Researcher: How does an antibody grip a surface that mixes charged side chains, hydrophobic helix faces and exposed backbone? That is the problem at this site on the TrmB N-terminal domain-containing protein from a Candidatus Bathyarchaeota archaeon.

The target is: MSLERIVKAIMSMNLSENDAQVYIFLALNGPHRAREISRRMDLYKGQLYRSLRNLRDKDIALATDHSPAVFSVIPFEKVLDMLVEIRKEQESAIRDAKEELLSSWQKVIKRNSKNN

The starting Fv, with heavy chain (HC) and light chain (LC), is: VH: QVQLQESGPGLVEPSGTLSLTCAVSGGSMTSKQKWTWVRQTPGTGLEWIGEINIKGNTEYNPSLKSRVTISVDKSKNQFSLKLSSVIAADTAAYYCARLEIVASPGQYWGQGTLVTVSS VL: DIQMTQSPSSLSASVGDRVSITCRASQNVSRSLNWYQQKPGKAPKLLINAASNLRSGVPSRVSGSGSGTDFTLTISSLQSEDFATYYCQQSYSAHLTFGQGTKVEIK

The predicted pose of the binder on its target:
């Protein structure tokens, strides 16, 4: 499996390329303190904490409660499970919107046919 | 393909300065890459000396930090090592390398060059 | 600074033997542990990154395991091309450190 496909799959969850690279780093190398991630990946602290926040907001990254915090990520298989669930929710939402919009459309058509 | 090659004097007098250059070919140095010096003696094995990125930011081995300078010349696609106040223990094979392993297909190493500290 | 200690310093083995080399870090390095093979007159060759990730072109008889402070490189059935010196190296810290090496010699 190519690295490019993995990066694209992660980014499809509304995550940046930097977010995907931080995920991959932690998935391969295990839990790390932010200082070491920043220095290893040559990311400014602001860039790194933004990516860690984005990953935590999606429940992909975790932080310990202690100082200095140690960051980790869930396994890639679970990230793919999340992606599958996102797509299922999107499909369901489209189906619900279709039924509601078609009902509203039928009311518009009936009103216009009476005026004619 | 990226290739690295060390060059510089193979013999340095005690208390002098060891000076090496690594020429990078087959690609340009970019902002996400780190360029590294490693040395090796038969008795001590591999020792990381330090690294530099294209912006000039360095990290050095604490045991060598007071004597080591790594620099980069973007226009020549080269980076260099200077080690001052050399002693016999600095006799080693010196390698330049790109050791970056995250989002990278592999590492690149030079062939190594032996530098002897002797009067 | 993170110290890496390899054991043994050298070993003698025959073709077909199973060999294991251990590496101990002075601090938790998570999975940021690399293994190298080096033959005389050549630069080190990266075999394994991230403790267990086998590099392309490295035979499957070579494997790595461990996390935290204790790591093992295993060659399940030694071949003639495996007689070399092996190094572990942590990359958890920006200040990289290597183990002292393990020489694998023909018995």
């Amino acid at each position: 499996m190519s690295l490019e496909r993995i990066v694209k799959a992660i980014m499809s969850m509304n995550l940046s390329e930097n977010d995907a690279q931080v995920y991959i780093f932690l998935a391969l190398n295990g839990p790390h303190r932010a200082r070491e991630i920043s220095r290893r990946m040559d990311l400014y602290k602001g860039q790194l904490y933004r990516s860690l926040r984005n990953l935590r907001d999606k429940d992909i990254a975790l932080a310990t409660d202690h100082s200095p915090a140690v960051f980790s990520v869930i396994p890639f298989e679970k990230v793919l499970d999340m992606l599958v669930e996102i797509r299922k929710e999107q499909e369901s939402a489209i189906r619900d919107a279709k039924e509601e919009l078609l009902s509203s459309w039928q009311k518009v058509i009936k009103r216009n046919s009476k005026n004619n | 393909q990226v290739q690295l090659q060390e060059s510089g004097p193979g013999l340095v007098e005690p208390s002098g300065t060891l000076s090496l250059t690594c020429a990078v070919s087959g690609g340009s140095m970019t902002s996400k890459q780190k360029w590294t010096w490693v040395r090796q003696t038969p008795g001590t094995g591999l020792e990381w000396i330090g690294e530099i990125n294209i912006k000039g930011n360095t990290e050095y081995n604490p045991s060598l930090k007071s004597r080591v300078t790594i620099s980069v010349d973007k226009s020549k696609n080269q980076f260099s090592l200077k080690l001052s106040s050399v002693i016999a223990a600095d006799t080693a094979a010196y390698y330049c390398a790109r050791l970056e392993i995250v989002a990278s297909p592999g590492q690149y190493w030079g062939q190594g060059t032996l530098v002897t500290v002797s009067s | 600074d993170i110290q890496m200690t390899q054991s043994p310093s050298s070993l003698s083995a025959s073709v077909g033997d199973r060999v294991s080399i251990t590496c101990r870090a002075s601090q938790n390095v998570s999975r940021s542990l690399n293994w190298y093979q080096q033959k005389p007159g050549k630069a080190p060759k990266l075999l394994i990154n991230a403790a267990s990730n086998l590099r392309s072109g490295v035979p499957s008889r070579v494997s790595g395991s461990g996390s935290g402070t204790d790591f093992t490189l295993t060659i399940s059935s030694l071949q003639s091309e495996d007689f070399a010196t092996y190094y572990c190296q942590q990359s958890y810290s920006a200040h990289l450190t290597f183990g002292q090496g393990t020489k694998v010699e023909i018995k």

Modeller: Every structure and outcome here is computed, and none rests on a measured affinity. Numbering is sequential along each chain. Each round is compared with the parent sequence, the best design so far.

Researcher: The first round pairs HC K55F with LC A50F. K55 in CDR-H2 grazes target Y44, and A50 in CDR-L2 rests against target L28. Do they give stronger predicted binding?

Modeller: No, predicted binding weakens sharply, and no reliable pose emerges. A phenyl ring may be too large beside target L28, but either edit could be responsible.

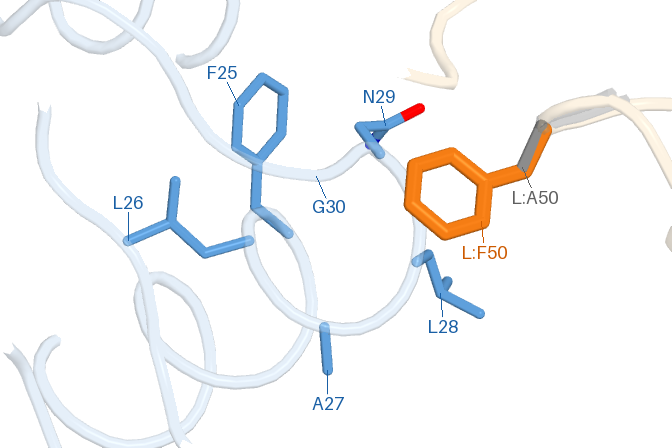
LC A50F, laid onto the parent's pose near target L28 and N29, with the old side chain gray, the new one orange and target residues blue. Each close-up shows one of several predicted models, with close polar atoms joined by dashes; some don't hold up in repeat predictions, and the text doesn't count them.

Researcher: LC Y92, in CDR-L3, lies against target H32 and E36. Say whether Y92R hurts or helps.

Modeller: It hurts predicted binding badly, leaving the placement uncertain. Arginine might pair with target E36, but it gives up the aromatic ring and brings positive charge near target R33 and R40.

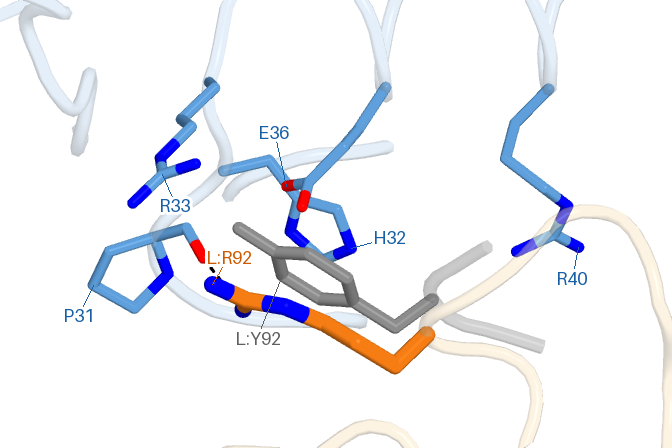
LC Y92R with target H32, R33, E36 and R40.

Researcher: Now LC Y92F comes with LC R31G. R31, in CDR-L1, hydrogen-bonds to the backbone of target A27 and L28, and meets target N29 through packing and a backbone-to-backbone bond. How would you classify the effect?

Modeller: Predicted binding is greatly decreased, with no dependable pose. Glycine removes a side chain that reaches the end of a target helix, and phenylalanine removes a hydroxyl. Their costs cannot be separated.

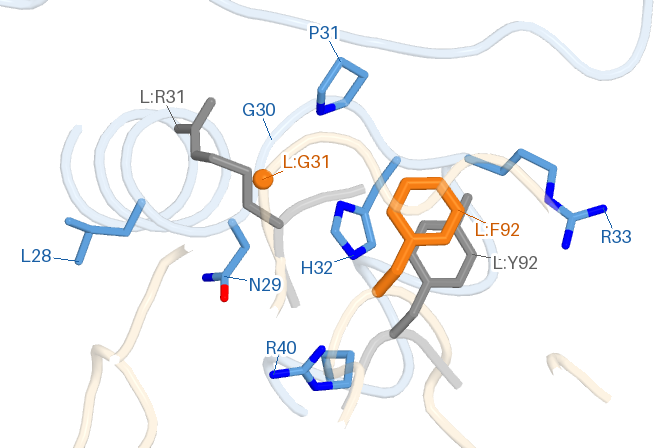
LC Y92F and R31G with target L28, N29, H32 and R33.

Researcher: HC V102, in CDR-H3, touches target F25. Does HC V102W, together with LC R31H at that helix end, strengthen binding?

Modeller: No, modelled binding weakens, though less drastically than in the earlier rounds. The pose is again uncertain. Tryptophan may crowd the helix face, or histidine may fall short of the backbone that arginine reaches.

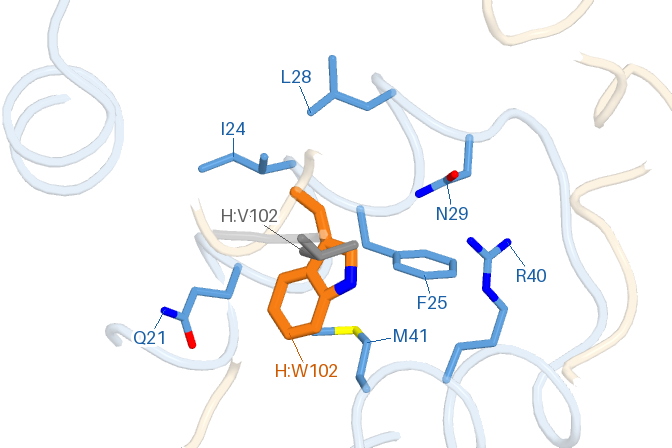
HC V102W with target Q21, I24, F25 and M41.

Researcher: Does LC R31M alone, replacing those same arginine contacts, hurt or help?

Modeller: It hurts the prediction severely, and the complex has no trustworthy arrangement. Methionine is long but cannot donate side-chain hydrogen bonds. Taken with glycine and histidine, this suggests that the position needs both reach and donors.

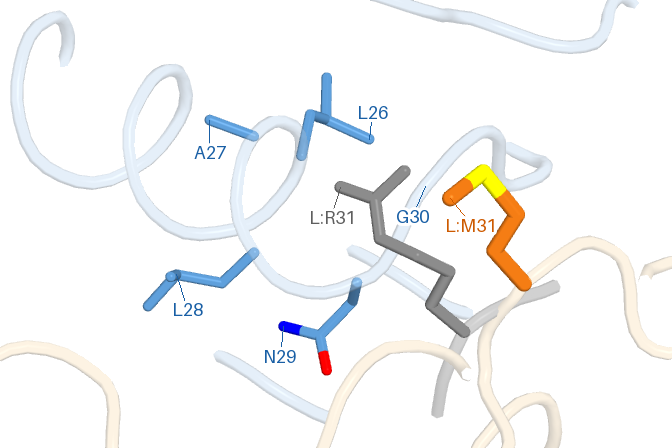
LC R31M with target A27, L28 and N29.

Researcher: LC S32 in CDR-L1 hydrogen-bonds to target N29 and H32, while LC S93 in CDR-L3 brushes target E36 and R40. Classify S32L with S93V.

Modeller: Computed binding is greatly decreased, and no clear pose remains. Both edits put hydrophobic bulk in polar surroundings, so either could be at fault.

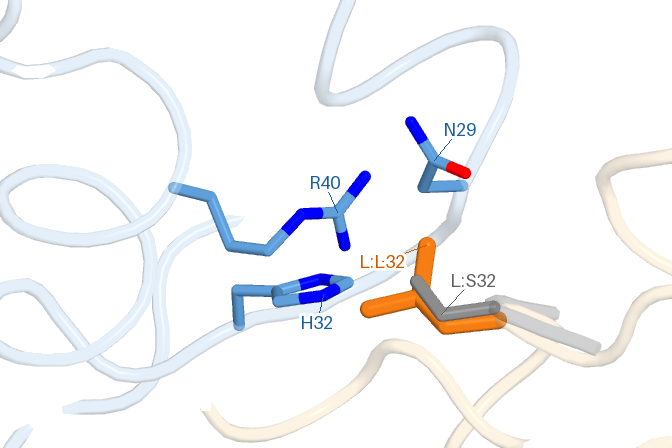
LC S32L, laid onto the parent's pose, with target N29, H32 and R40.

Researcher: Does LC S32Y, at the serine bonded to target N29 and H32, give stronger binding?

Modeller: No, predicted binding is far weaker, without a credible pose. The hydroxyl survives but sits much farther out, so I infer that this spot needs a small side chain.

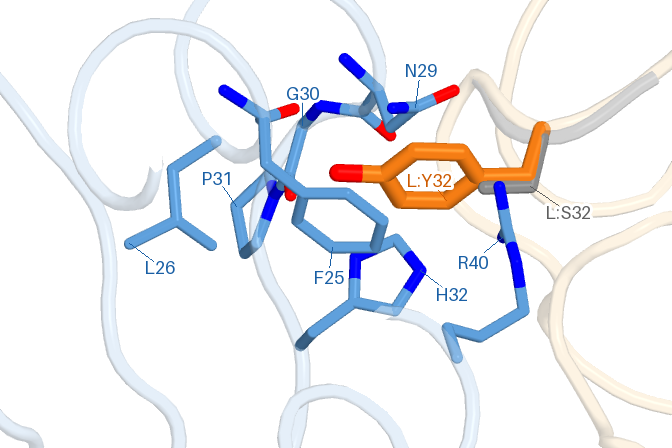
LC S32Y, laid onto the parent's pose, with target N29, H32 and R40.

Researcher: HC A103 in CDR-H3 lightly touches target L3 and Q21. LC S30 in CDR-L1 bonds to the backbone of target N29 and P31 and lies against target G30. Does HC A103G with LC S30Y hurt or help?

Modeller: The pair hurts predicted binding heavily and leaves the docking unresolved. Tyrosine probably cannot copy serine's close approach, though glycine could also loosen CDR-H3.

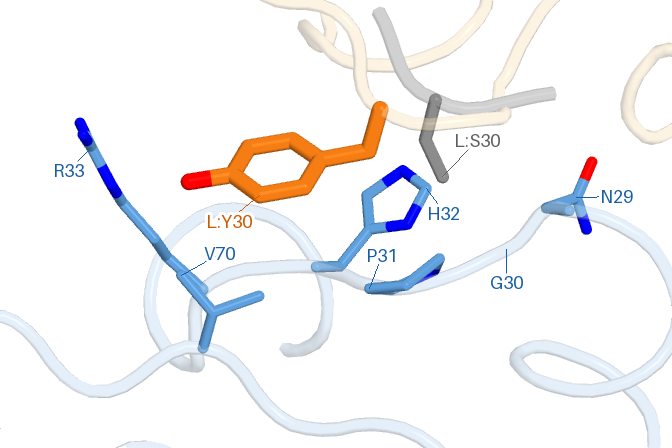
LC S30Y with target N29, G30 and P31.

Researcher: Neither HC I101 nor HC S104, both in CDR-H3, makes steady contact with the target. Classify I101N with S104P.

Modeller: Predicted binding is increased, and both edits enter the parent sequence. N101 hydrogen-bonds to the backbone of target R40, and P104 settles against target L3. An amide suits exposed backbone, and proline may stiffen the loop while adding hydrophobic contact. Neither can take the credit alone.

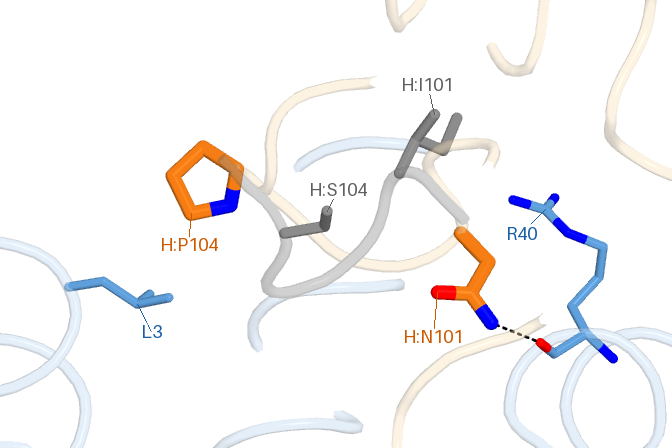
HC I101N and S104P with target L3 and R40.

Researcher: In this parent, LC Y92 lies against target H32 and E36 and also bonds to the backbone of target R33. Does Y92S, with LC S32I at the serine bonded to target N29 and H32, strengthen binding?

Modeller: No, modelled binding falls steeply, and the pose cannot be trusted. Serine lacks tyrosine's ring and reach, while isoleucine adds bulk and removes a hydroxyl. Either could explain it.

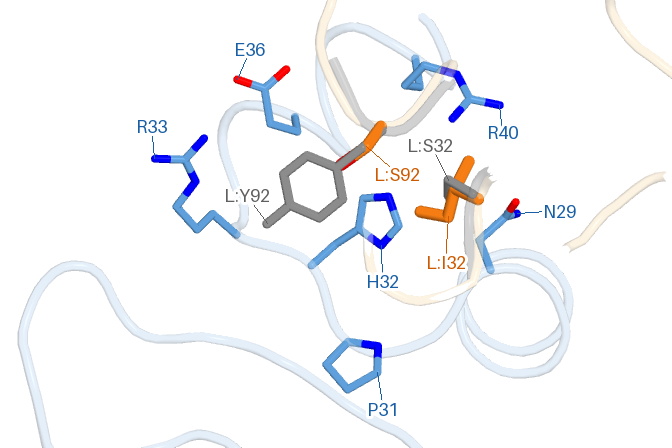
LC Y92S and S32I, laid onto the parent's pose, with target N29, H32, R33 and E36.

Researcher: HC P105 in CDR-H3 has no lasting target contact. Say whether P105G hurts or helps.

Modeller: It hurts predicted binding. Glycine makes no steady contact either, but HC N53 loses its packing on target D42, and LC A94 loses its backbone bond to target E36 and its packing on target R39. Proline may hold a loop shape that supports the wider interface.

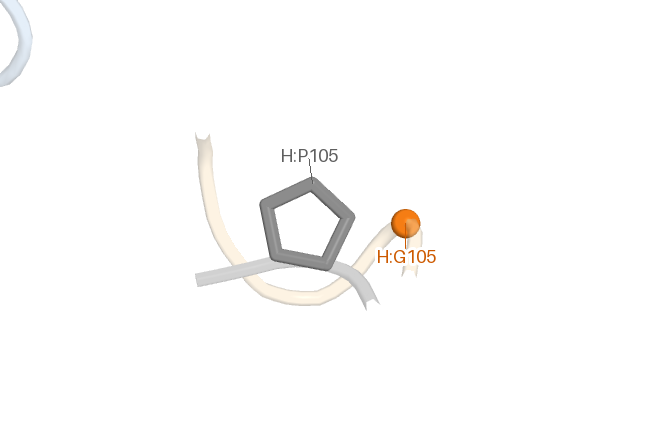
HC P105G, with no target residue close enough to draw.

Researcher: In CDR-H2, HC N53 now rests against target D42, and HC I54 has no steady contact. Classify N53S with I54L.

Modeller: Computed binding is increased, so both are carried forward. S53 hydrogen-bonds to target D42, while L54 still makes no steady contact. HC K55 gains a salt bridge and a backbone bond with target D42, and HC K32 gains a salt bridge with target E17. The shorter serine may let the loop seat better, though leucine could contribute.

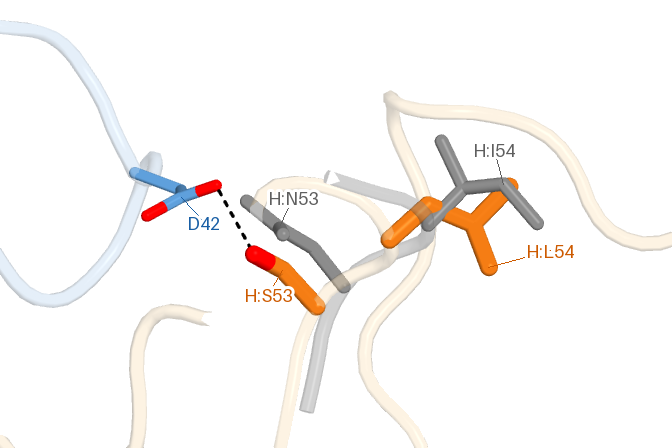
HC N53S and I54L with target D42.

Researcher: HC G106 in CDR-H3 also lacks steady target contact. Does G106L give stronger binding?

Modeller: Yes, stronger binding is predicted, and L106 joins the parent sequence despite making no steady contact itself. HC L99 now packs against target R40, and the backbones of HC V102 and LC S93 bond to target N29 and R40, respectively. Lost are the HC K55 salt bridge, LC S30's packing on target G30 and LC R31's bond to target L28. Replacing glycine may restrict the loop to a more useful shape.

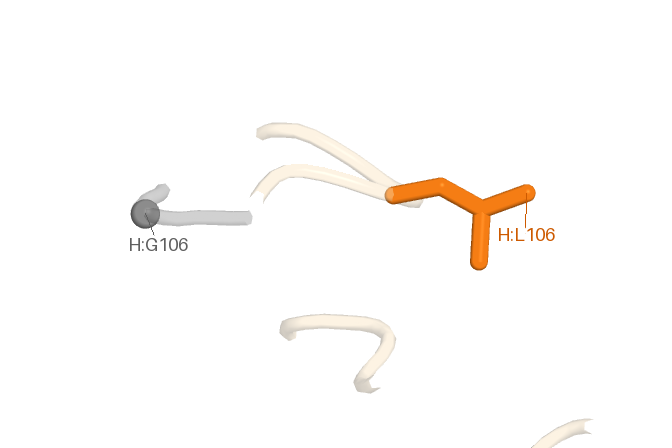
HC G106L, with the old binder laid onto the new pose and no target residue close enough to draw.

Researcher: LC R55 in CDR-L2 makes no persistent target contact. Does R55Q hurt or help?

Modeller: Neither: predicted binding is about the same, and the parent keeps R55. Glutamine also stays clear of the target, although LC S30 regains its packing on target G30. This charge seems to matter little.

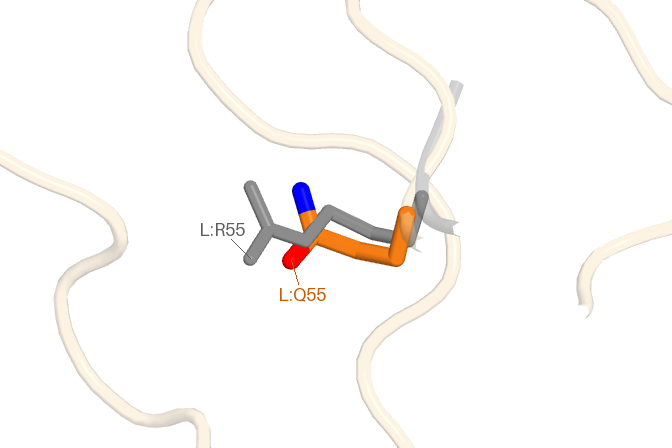
LC R55Q, with no target residue close enough to draw.

Researcher: HC N57 in CDR-H2 hydrogen-bonds to target D42, and LC S30 to the backbone of target N29 and P31. Classify HC N57K with LC S30G.

Modeller: Predicted binding is greatly decreased. K57 packs against target D42 and forms a salt bridge, but G30 of the LC has no steady contact. HC P104 gains packing on target R40, and LC S32 a bond to the backbone of target N29. However, HC K34, HC K55 and LC R31 lose bonds to the backbone of target R39, D42 and N29, respectively. These losses appear to outweigh the gains, though either edit could cause them.

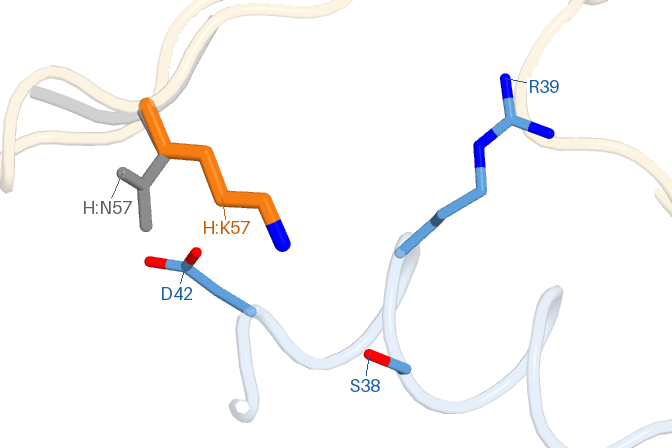
HC N57K with target S38, R39 and D42.

Researcher: Which design comes out best overall?

Modeller: The one carrying HC N53S, I54L, I101N, S104P and G106L, with the LC unchanged. Its predicted binding is far better than the start's, and its interface is confidently modelled.

Its sequence is: VH: QVQLQESGPGLVEPSGTLSLTCAVSGGSMTSKQKWTWVRQTPGTGLEWIGEISLKGNTEYNPSLKSRVTISVDKSKNQFSLKLSSVIAADTAAYYCARLENVAPPLQYWGQGTLVTVSS VL: DIQMTQSPSSLSASVGDRVSITCRASQNVSRSLNWYQQKPGKAPKLLINAASNLRSGVPSRVSGSGSGTDFTLTISSLQSEDFATYYCQQSYSAHLTFGQGTKVEIK

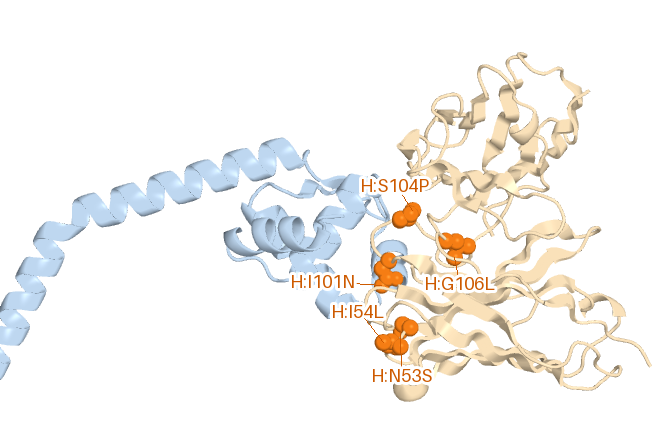
The final complex, with the target pale blue, the binder pale orange and side chains that differ from the start as orange spheres.

Researcher: What does this target want from a binder?

Modeller: The predictions favor well-placed hydrogen bonds, many to backbone. Along target A27 to R33, that means a long donor at LC R31, small hydroxyls at LC S30 and S32, and tyrosine at LC 92, which also covers target H32 and E36. The backbone of LC S91, S93 and A94 engages target R40 and E36.

On the HC, S53, K55 and N57 offer donors to target D42, and K34 bonds to the backbone of target R39 and R40. HC K32 and E59 complement the charges of target E17 and R39. Compact, hydrophobic HC V102 meets target Q21, I24 and M41, and HC L99 lies against target R40. Proline at HC 105 and leucine at HC 106 are each preferred to glycine, probably for loop shape.

The predictions argue against bulk at LC S32, replacing LC R31 or Y92, and trading backbone bonds for a new salt bridge. The case for LC S30 and HC N57 is less certain, since they change only in paired edits.